# Shaping a nanobody against a Paenibacillus phage tail protein

The starting design is a 122-residue nanobody, modelled against a phage tail protein from Paenibacillus, or possibly one domain of it.

Target: MSNSLGGLREARANLRRLESTIPRAVNAAINRAGQMVKTEATRQVRETYTVKAKSVNEQIQIRRSSPSTLSLRLSSKGGNLPLIRFKTSPSKPPAKQPRVLKAEVKKGVRKPIKGAFVTQVGGHVGVLKRVGRARLPIKELYGPAVPVMLDNEEIRDKLEQVARRSLEDRLEHEMRRLTGGST

Starting nanobody: QVQLVESGGGSVQPGESLRLSCQASGRISSLYSMAWYRQAPGKQRELVARIYSGGATSYGDSAWGRFTISRDNTRNTVYLQMTSLNVEDTAVYYCNGQIGIILSGPDSDEYWGRGTQVTVSS

Backbone model:
């Protein structure tokens, strides 16, 4: 048997190994960077808004990458959040309702809401307000949805920056691993 | 690739109403948002209204209280109902779609229609 035939067979096996390994490494880097971007998105929203982290996380979705797609989409889907999910005074049903409820949807912007009160409604605590001068009907008050809060050019720029940096770092790590950093 | 086609533009008198439509070639429920923008002669393009996949909406300052964005997922169509039109609303109105915050991938994250003219004159 010729050494040239054995060497060719070995070279083909190495090429096939690289052909499948590089997409997996790129895929792992993409998914890792995507998770870091989701964490940063929640942090960025909460730097401007008083919304609870759980409420933000519930409305951010990731479509994960696979080795065959090598793409990841971070998006946000959800309706307007009940006002109670933001900073309110009071934040729980009080023994005495204050004359005026105050809400802080954006950090540092505290606004009075005349006629609003905090009570338990249908198994949850909510901020309610009478529609007219009568005792009924009442309605629950809402703040913005996460997709609205995320739709900010400054946040988008930061997320793109984090995504790029995280992907570069993860790709470098994966390439070092694949090229045998065991020397 | 998403194709967006606007319709419903035209000429109207002040105080009248118009409804614009934007038909998408793909499923609009898979988009992060769809929006209406407008550009008047000599001005920069500005947001009129946006609707997100979960149903939340936001409006530009010029549209607040007079315009309503809505959608029909079964028809893959987004609407802009415009009421109490005035001459300052004269512009080309563009449909916009955003797929999401795309970390990596071959597709564009934003799509634009060709626009539809709205003219308000007495």
């Amino acid at each position: 048997m010729s050494n040239s035939l054995g060497g060719l067979r070995e070279a083909r096996a190495n090429l096939r190994r690289l052909e499948s390994t590089i997409p997996r490494a790129v895929n792992a880097a993409i998914n890792r960077a995507g998770q870091m971007v989701k964490t940063e998105a929640t942090r960025q929203v909460r730097e401007t808004y008083t919304v609870k982290a759980k409420s933000v996380n519930e409305q951010i979705q990731i479509r994960r990458s696979s080795p065959s797609t090598l793409s990841l989409r971070l998006s946000s889907k959800g309706g307007n959040l009940p006002l109670i999910r933001f900073k309110t005074s009071p934040s729980k049903p009080p023994a005495k309702q204050p004359r005026v409820l105050k809400a802080e949807v954006k950090k540092g912007v505290r606004k009075p809401i005349k006629g609003a009160f905090v009570t338990q409604v249908g198994g949850h605590v909510g901020v309610l307000k009478r529609v007219g001068r009568a005792r009924l009907p009442i309605k629950e008050l809402y703040g913005p949805a996460v997709p609205v809060m995320l739709d900010n050019e400054e946040i988008r720029d930061k997320l793109e920056q984090v995504a790029r940096r995280s992907l570069e770092d993860r790709l470098e790590h994966e390439m070092r691993r694949l090229t045998g950093g065991s020397t | 690739q998403v194709q967006l086609v606007e319709s419903g533009g035209g000429s109207v008198q002040p105080g009248e109403s118009l409804r614009l439509s934007c038909q998408a070639s793909g499923r609009i429920s898979s988009l992060y948002s769809m929006a209406w923008y407008r550009q008047a002669p000599g001005k920069q393009r500005e947001l009129v209204a946006r609707i997100y996949s979960g149903g939340a909406t936001s409006y530009g300052d010029s549209a607040w209280g007079r315009f309503t964005i809505s959608r029909d997922n079964t028809r893959n169509t987004v609407y802009l109902q415009m009421t109490s039109l005035n001459v300052e609303d004269t512009a080309v109105y563009y449909c916009n779609g955003q797929i999401g915050i795309i970390l990596s991938g071959p597709d564009s994250d934003e799509y634009w229609g060709r626009g539809t003219q709205v003219t308000v004159s007495s």

Numbering runs sequentially along each chain, without an antibody scheme. Every structure and outcome here comes from computation, not from measurement.

The nanobody's CDR3 loop lies along a target strand, with I101 and L103 hydrogen bonding backbone to backbone with target L74 and L72. L103 also reaches target A33 and A163 on neighboring helices. In CDR2, Y52 rests on target P147, V148 and D151 and hydrogen bonds to that aspartate, which also forms a salt bridge with binder R50. In CDR1, Y32 contacts target S76 and P147.

Each round is compared with the reference, the best design so far.

## Y32D+A56D+S104N+G105A

Q: What happens when all three loops change at once?

A: The variant is predicted to bind much more weakly, with no reliable pose. Y32D trades a ring that lay on target S76 and P147 for a short acid, a plausible cost. S104 also loses its place against target I30, so the blame cannot be assigned.

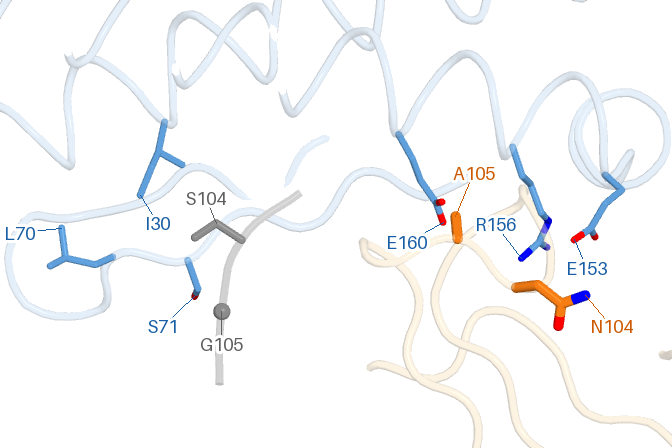
S104N+G105A overlaid on the earlier pose near target I30, L70 and S71, with old side chains gray, new ones orange and target residues blue. In every panel, a dashed line is a polar contact in that particular model; only those that persist from model to model count as bonds in the text.

## Y52N+I99T+L103M+S104R

Q: How do these changes to CDR2 and CDR3 fare?

A: Predicted binding is far weaker, and the model cannot place the nanobody confidently. Asparagine and threonine offer less nonpolar surface than Y52 and I99 gave to target P147, V148 and R73, which may contribute.

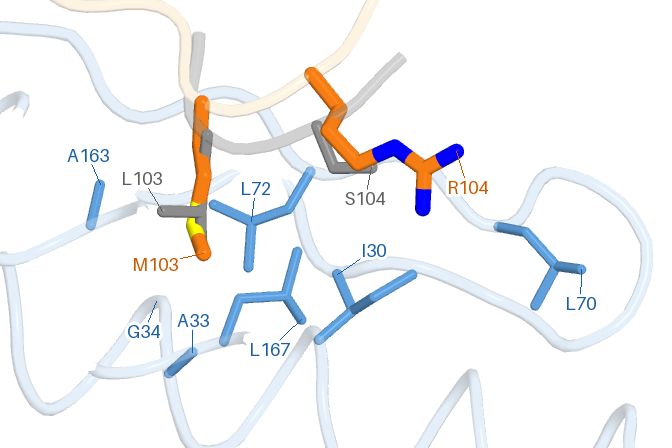
L103M+S104R beside target I30, A33, L72 and A163.

## Y52R+Q98L+I99A+G100R

Q: What comes of a set that brings in two arginines?

A: This design is expected to bind much more weakly and has no dependable pose. R52 might in principle pair with target D151, but it replaces a ring on a partly nonpolar patch, while A99 shortens the side chain that met target R73.

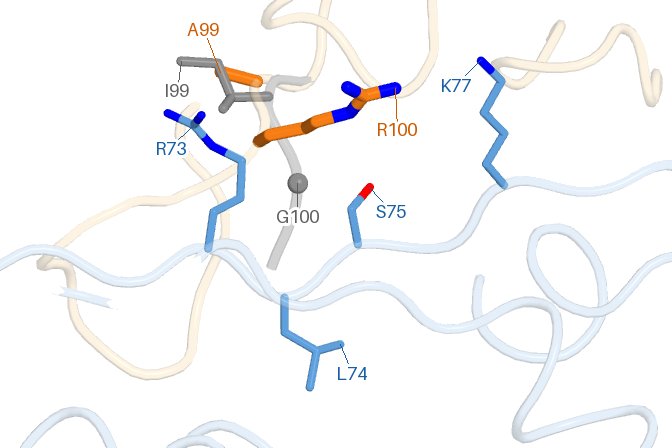
G100R+I99A overlaid on the earlier pose near target R73, L74 and S75.

## Y52F+L103I

Q: What do two conservative substitutions do?

A: The pair is predicted to bind more tightly and becomes the reference. F52 still covers target P147, V148 and D151, suggesting that the ring matters more than the hydroxyl, and binder S58 now hydrogen bonds to D151. I101 gains contact with target R156, while Y32 picks up target S75 and loses its hydrogen bond to P147. I103 only grazes target L72, so the contacts do not fully explain the gain.

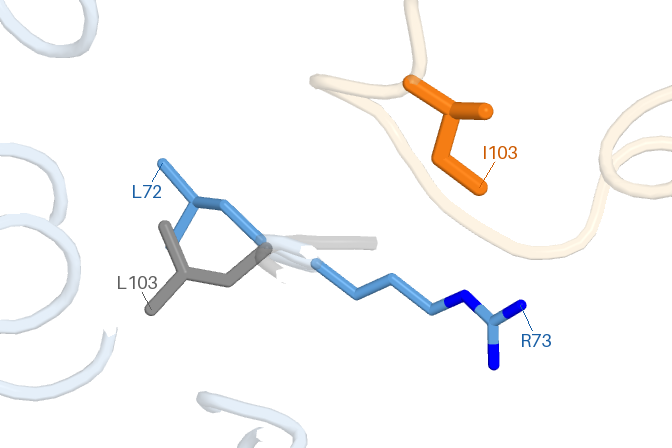
L103I near target L72 and R73, with the old binder overlaid on the new pose.

## S53Y+I101Q

Q: How does a larger CDR2 residue work with a polar one in CDR3?

A: Modelled binding is much weaker, without a credible pose. I101 lay against target L74 and R156, and glutamine may suit that leucine poorly. Tyrosine also adds bulk where S53 only brushed target S76 and K77.

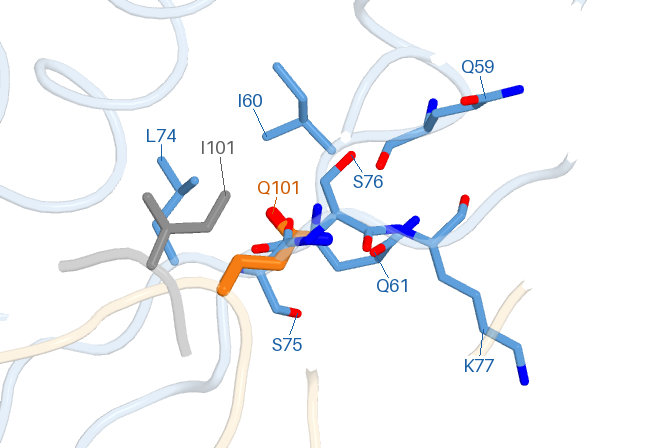
S53Y+I101Q is represented by I101Q, overlaid on the earlier pose near target L74, S75 and S76.

## F52K+I101L+S104T+D109E

Q: What follows from one lysine and three mild substitutions?

A: The variant is predicted to bind far more weakly, and its placement is uncertain. Losing the F52 ring from target P147 and V148 is the largest chemical change. L101 and E109 also alter residues that met target L74 and R73, respectively.

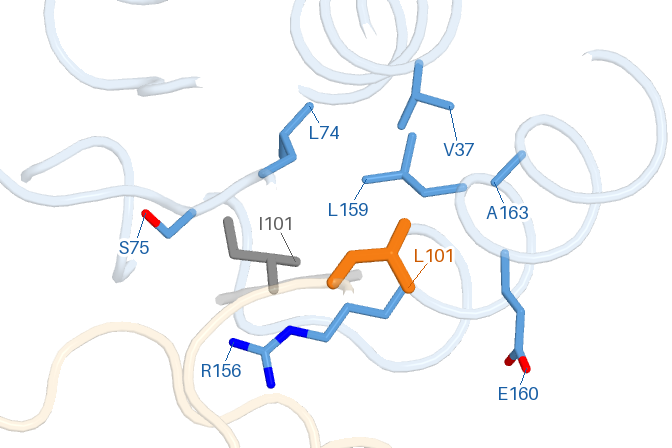
I101L among target L74, R156 and L159.

## F52H+S53N+I102N+I103Y

Q: How does the design respond to four more polar side chains?

A: Much weaker binding is predicted, with no settled pose. Histidine keeps a ring at position 52, though a less greasy one for target P147 and V148. The two isoleucines had only light contact near target L72, so those contacts explain little.

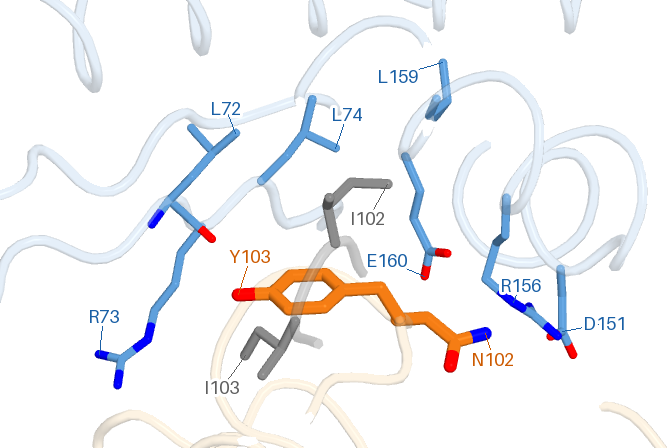
I103Y+I102N overlaid on the earlier pose near target L72, R73 and L74.

## Y32H+G100R

Q: What do histidine in CDR1 and arginine in CDR3 bring?

A: The design is predicted to bind more weakly, in a shifted pose. H32 does not keep the tyrosine's contacts with target S75 and S76, and R100 sits near target R156, where repulsion is likely. Binder S58, I101 and D109 also lose their links to target D151, R156 and R73, respectively.

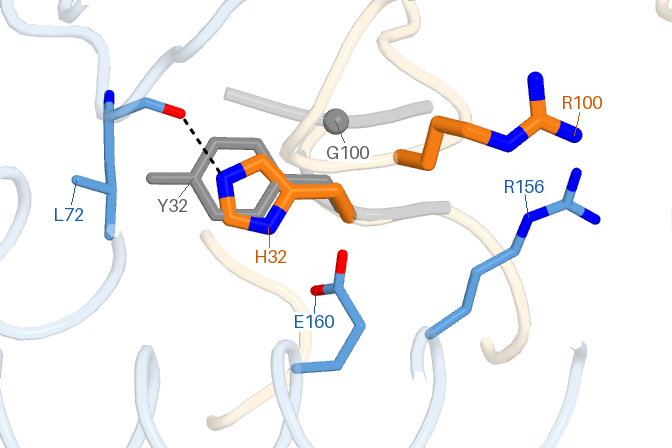
Y32H+G100R with target L72, R156 and E160, the old binder overlaid on the new pose.

## L31F+T57N+I99E+I101L

Q: Where does this set, with an acid at position 99, lead?

A: Predicted binding is far weaker, and no trustworthy pose emerges. Glutamate might seem a natural partner for target R73, but I99 packed against that residue, and charge may not replace the fit. L101 also reshapes the side chain that lay on target L74.

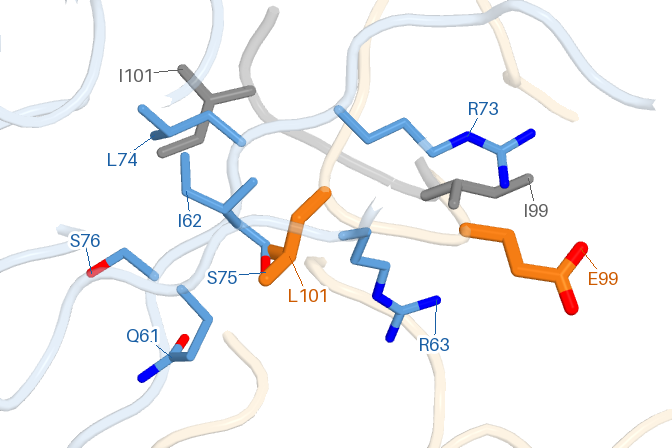
I101L+I99E overlaid on the earlier pose near target R63, R73 and L74.

## Y32G+F52L

Q: What happens when two aromatic rings are removed?

A: The nanobody is expected to bind much more weakly and cannot be placed reliably. Glycine leaves no side chain for target S75 and S76, and leucine lacks the flat face that covered target P147 and V148.

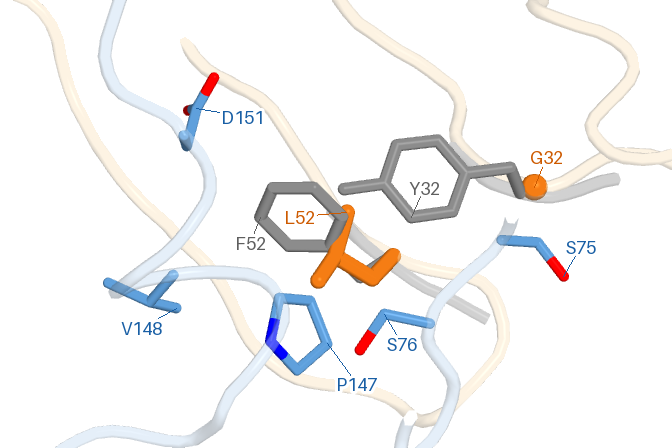
F52L+Y32G overlaid on the earlier pose near target S76, P147 and V148.

## F52Y+G54H+T57V+I99D

Q: How does tyrosine's return fare alongside three other substitutions?

A: The combination is predicted to bind far more weakly, with its pose unresolved. Y52 fitted the starting design, so its companions are likelier causes. H54 adds bulk beside target G78 and G79, and D99 replaces the nonpolar contact with target R73.

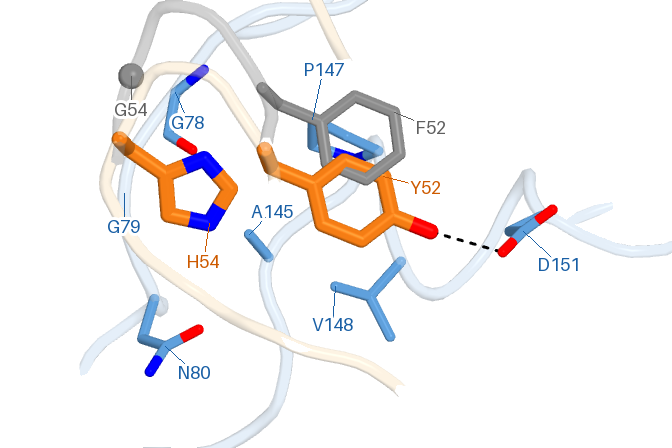
F52Y+G54H near target G78, P147 and D151.

## Y32V+F52M

Q: What if valine and methionine stand in for the rings?

A: Modelled binding is weaker, and the nanobody docks differently. V32 moves from target S75 and S76 to V26 and I30, while M52 leaves the target's P147 patch for L70. The rings may help hold the original orientation.

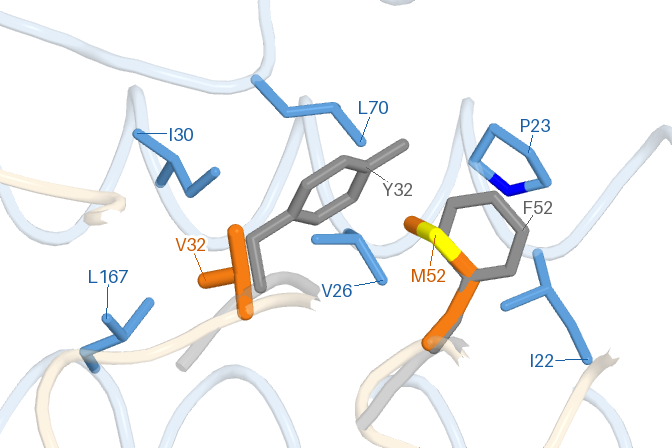
Y32V+F52M near target V26, I30 and L70, with the old binder overlaid on the new pose.

## T57Y+S58V+I99E+G100N

Q: What results from changing adjacent pairs in CDR2 and CDR3?

A: The variant is predicted to bind much more weakly and lacks a convincing pose. Valine cannot make the side-chain hydrogen bond from S58 to target D151, and an acid again replaces I99 beside target R73. Either could contribute.

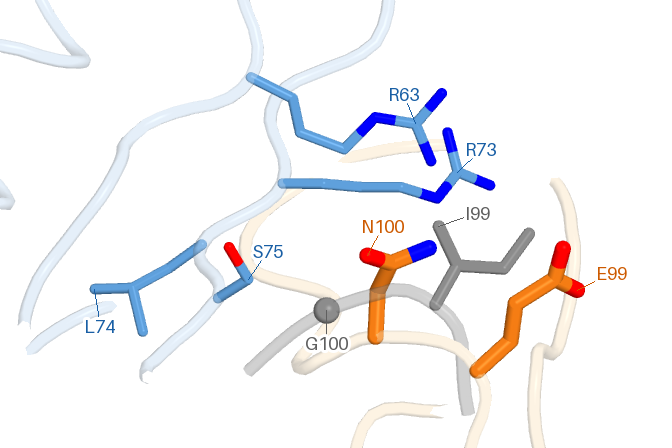
G100N+I99E near target R63, R73 and L74.

## Y32N+F52I

Q: How do an amide and a branched side chain serve here?

A: Far weaker binding is predicted, with no firm placement. Both are smaller than the rings they replace, and probably cover less of target S75, S76, P147 and V148.

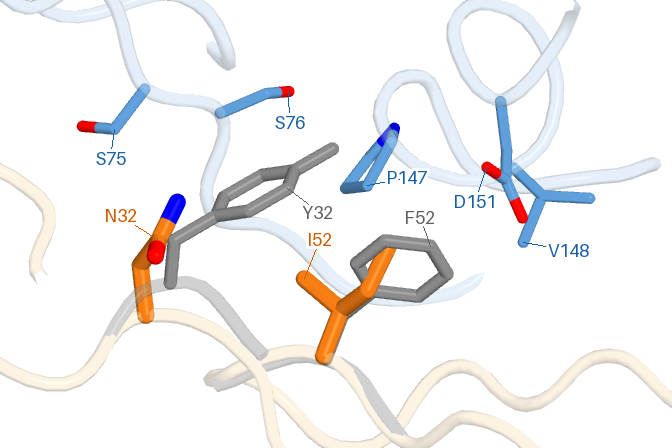
Y32N+F52I overlaid on the earlier pose near target S76, P147 and V148.

## G54T+I102F

Q: What does extra bulk at these two positions do?

A: The design is predicted to bind more weakly. F102 does reach target V37, L72, L74 and A163 and forms a backbone hydrogen bond with L74, while T54 just skims target G78. However, I101 loses target R156, and D109 loses its salt bridge to target R73. These losses may outweigh the new packing.

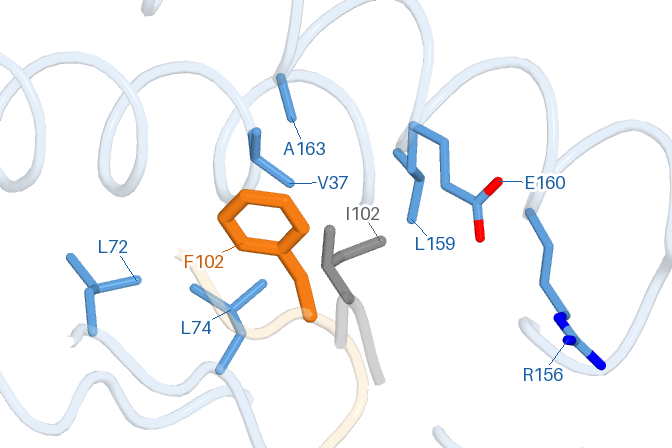
I102F among target V37, L72, L74 and A163.

## I99V+S104R

Q: What about a shorter residue at 99 and a longer one at 104?

A: Tighter binding is predicted, making this the new reference. In a shifted pose, V99 keeps its packing on target R73 and adds a hydrogen bond through its backbone. R104 lies against target I30 and hydrogen bonds with target L70 and S71, where serine had no lasting contact. Binder I103 now nestles among target I30, A33, L72 and A163, although S58 lets go of target D151.

S104R also appeared in a much poorer variant, so its effect seems to depend on the accompanying residues.

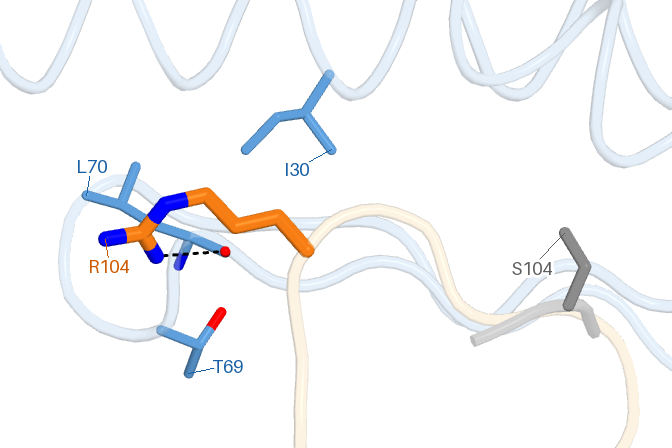
S104R near target I30, T69 and L70, with the old binder overlaid on the new pose.

## Q98R+G100S+I103L+R104F

Q: How does this reworking of CDR3 turn out?

A: It is predicted to bind more tightly and takes over as the reference. The pose shifts, and F104 occupies the pocket of target I30, A33, L72, A163 and L167, taking on the backbone pairing with L72 that I103 held. L103 and S100 both rest on target R73, and binder S58 regains target D151.

An aromatic ring suits this nonpolar pocket, though no variant isolates its effect. The gain comes despite binder R98 and R50 approaching the like charge of target R156, and D109 losing its salt bridge to that residue.

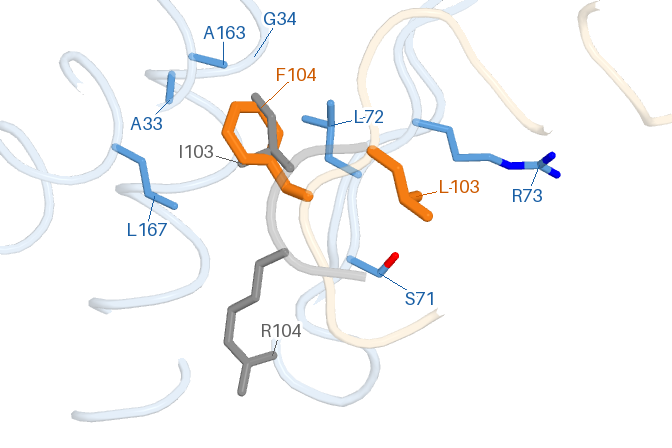
R104F+I103L among target A33, L72, R73, A163 and L167.

## R98N+S100D

Q: What happens when CDR3 loses a positive charge and gains a negative one?

A: The variant is predicted to bind more weakly. N98 removes a like-charge encounter with target R156, and D100 forms salt bridges with target R63 and R73. Yet V99 loses its packing on target R73, and I102 loses target A163. The charge pairs may not repay that looser fit.

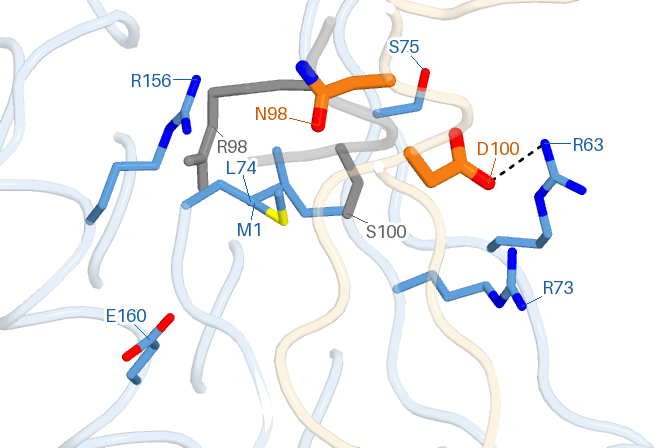
S100D+R98N with target R63, R73 and R156.

## What the predictions favor

The best design carries Y52F+Q98R+I99V+G100S+S104F, with position 103 back to leucine. Its modelled interface is confident, and it is predicted to bind much more tightly than the start.

Final nanobody: QVQLVESGGGSVQPGESLRLSCQASGRISSLYSMAWYRQAPGKQRELVARIFSGGATSYGDSAWGRFTISRDNTRNTVYLQMTSLNVEDTAVYYCNGRVSIILFGPDSDEYWGRGTQVTVSS

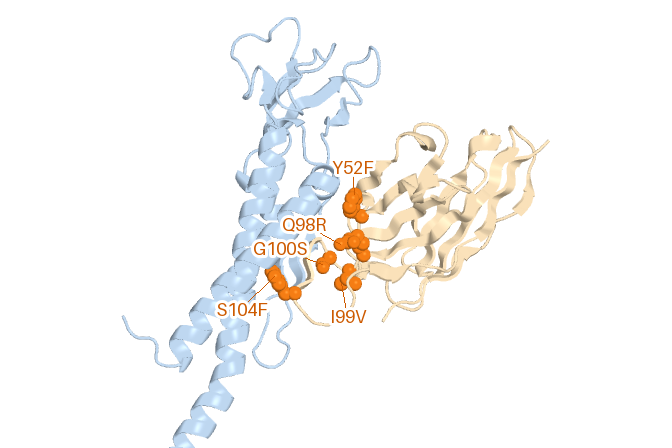
The whole final complex, with the target pale blue, the binder pale orange and side chains that differ from the start as orange spheres.

The predictions favor a CDR3 that pairs with the target's strand, through backbone hydrogen bonds from I101 and I102 to target L74 and from F104 to target L72. Position 104 suits a large nonpolar side chain in the pocket between the helices, with I102 lying against target L159, E160 and A163. Around target R73, they favor the uncharged V99, S100 and L103.

Beyond CDR3, they favor aromatic rings at 32 and 52, against target S76 and the P147 and V148 patch, with binder R50 and S58 engaging target D151.

They disfavor giving up those rings, replacing I101, or placing acids at 99 or 100 in place of close packing. Since every round changes several residues, these are recurring patterns rather than isolated effects.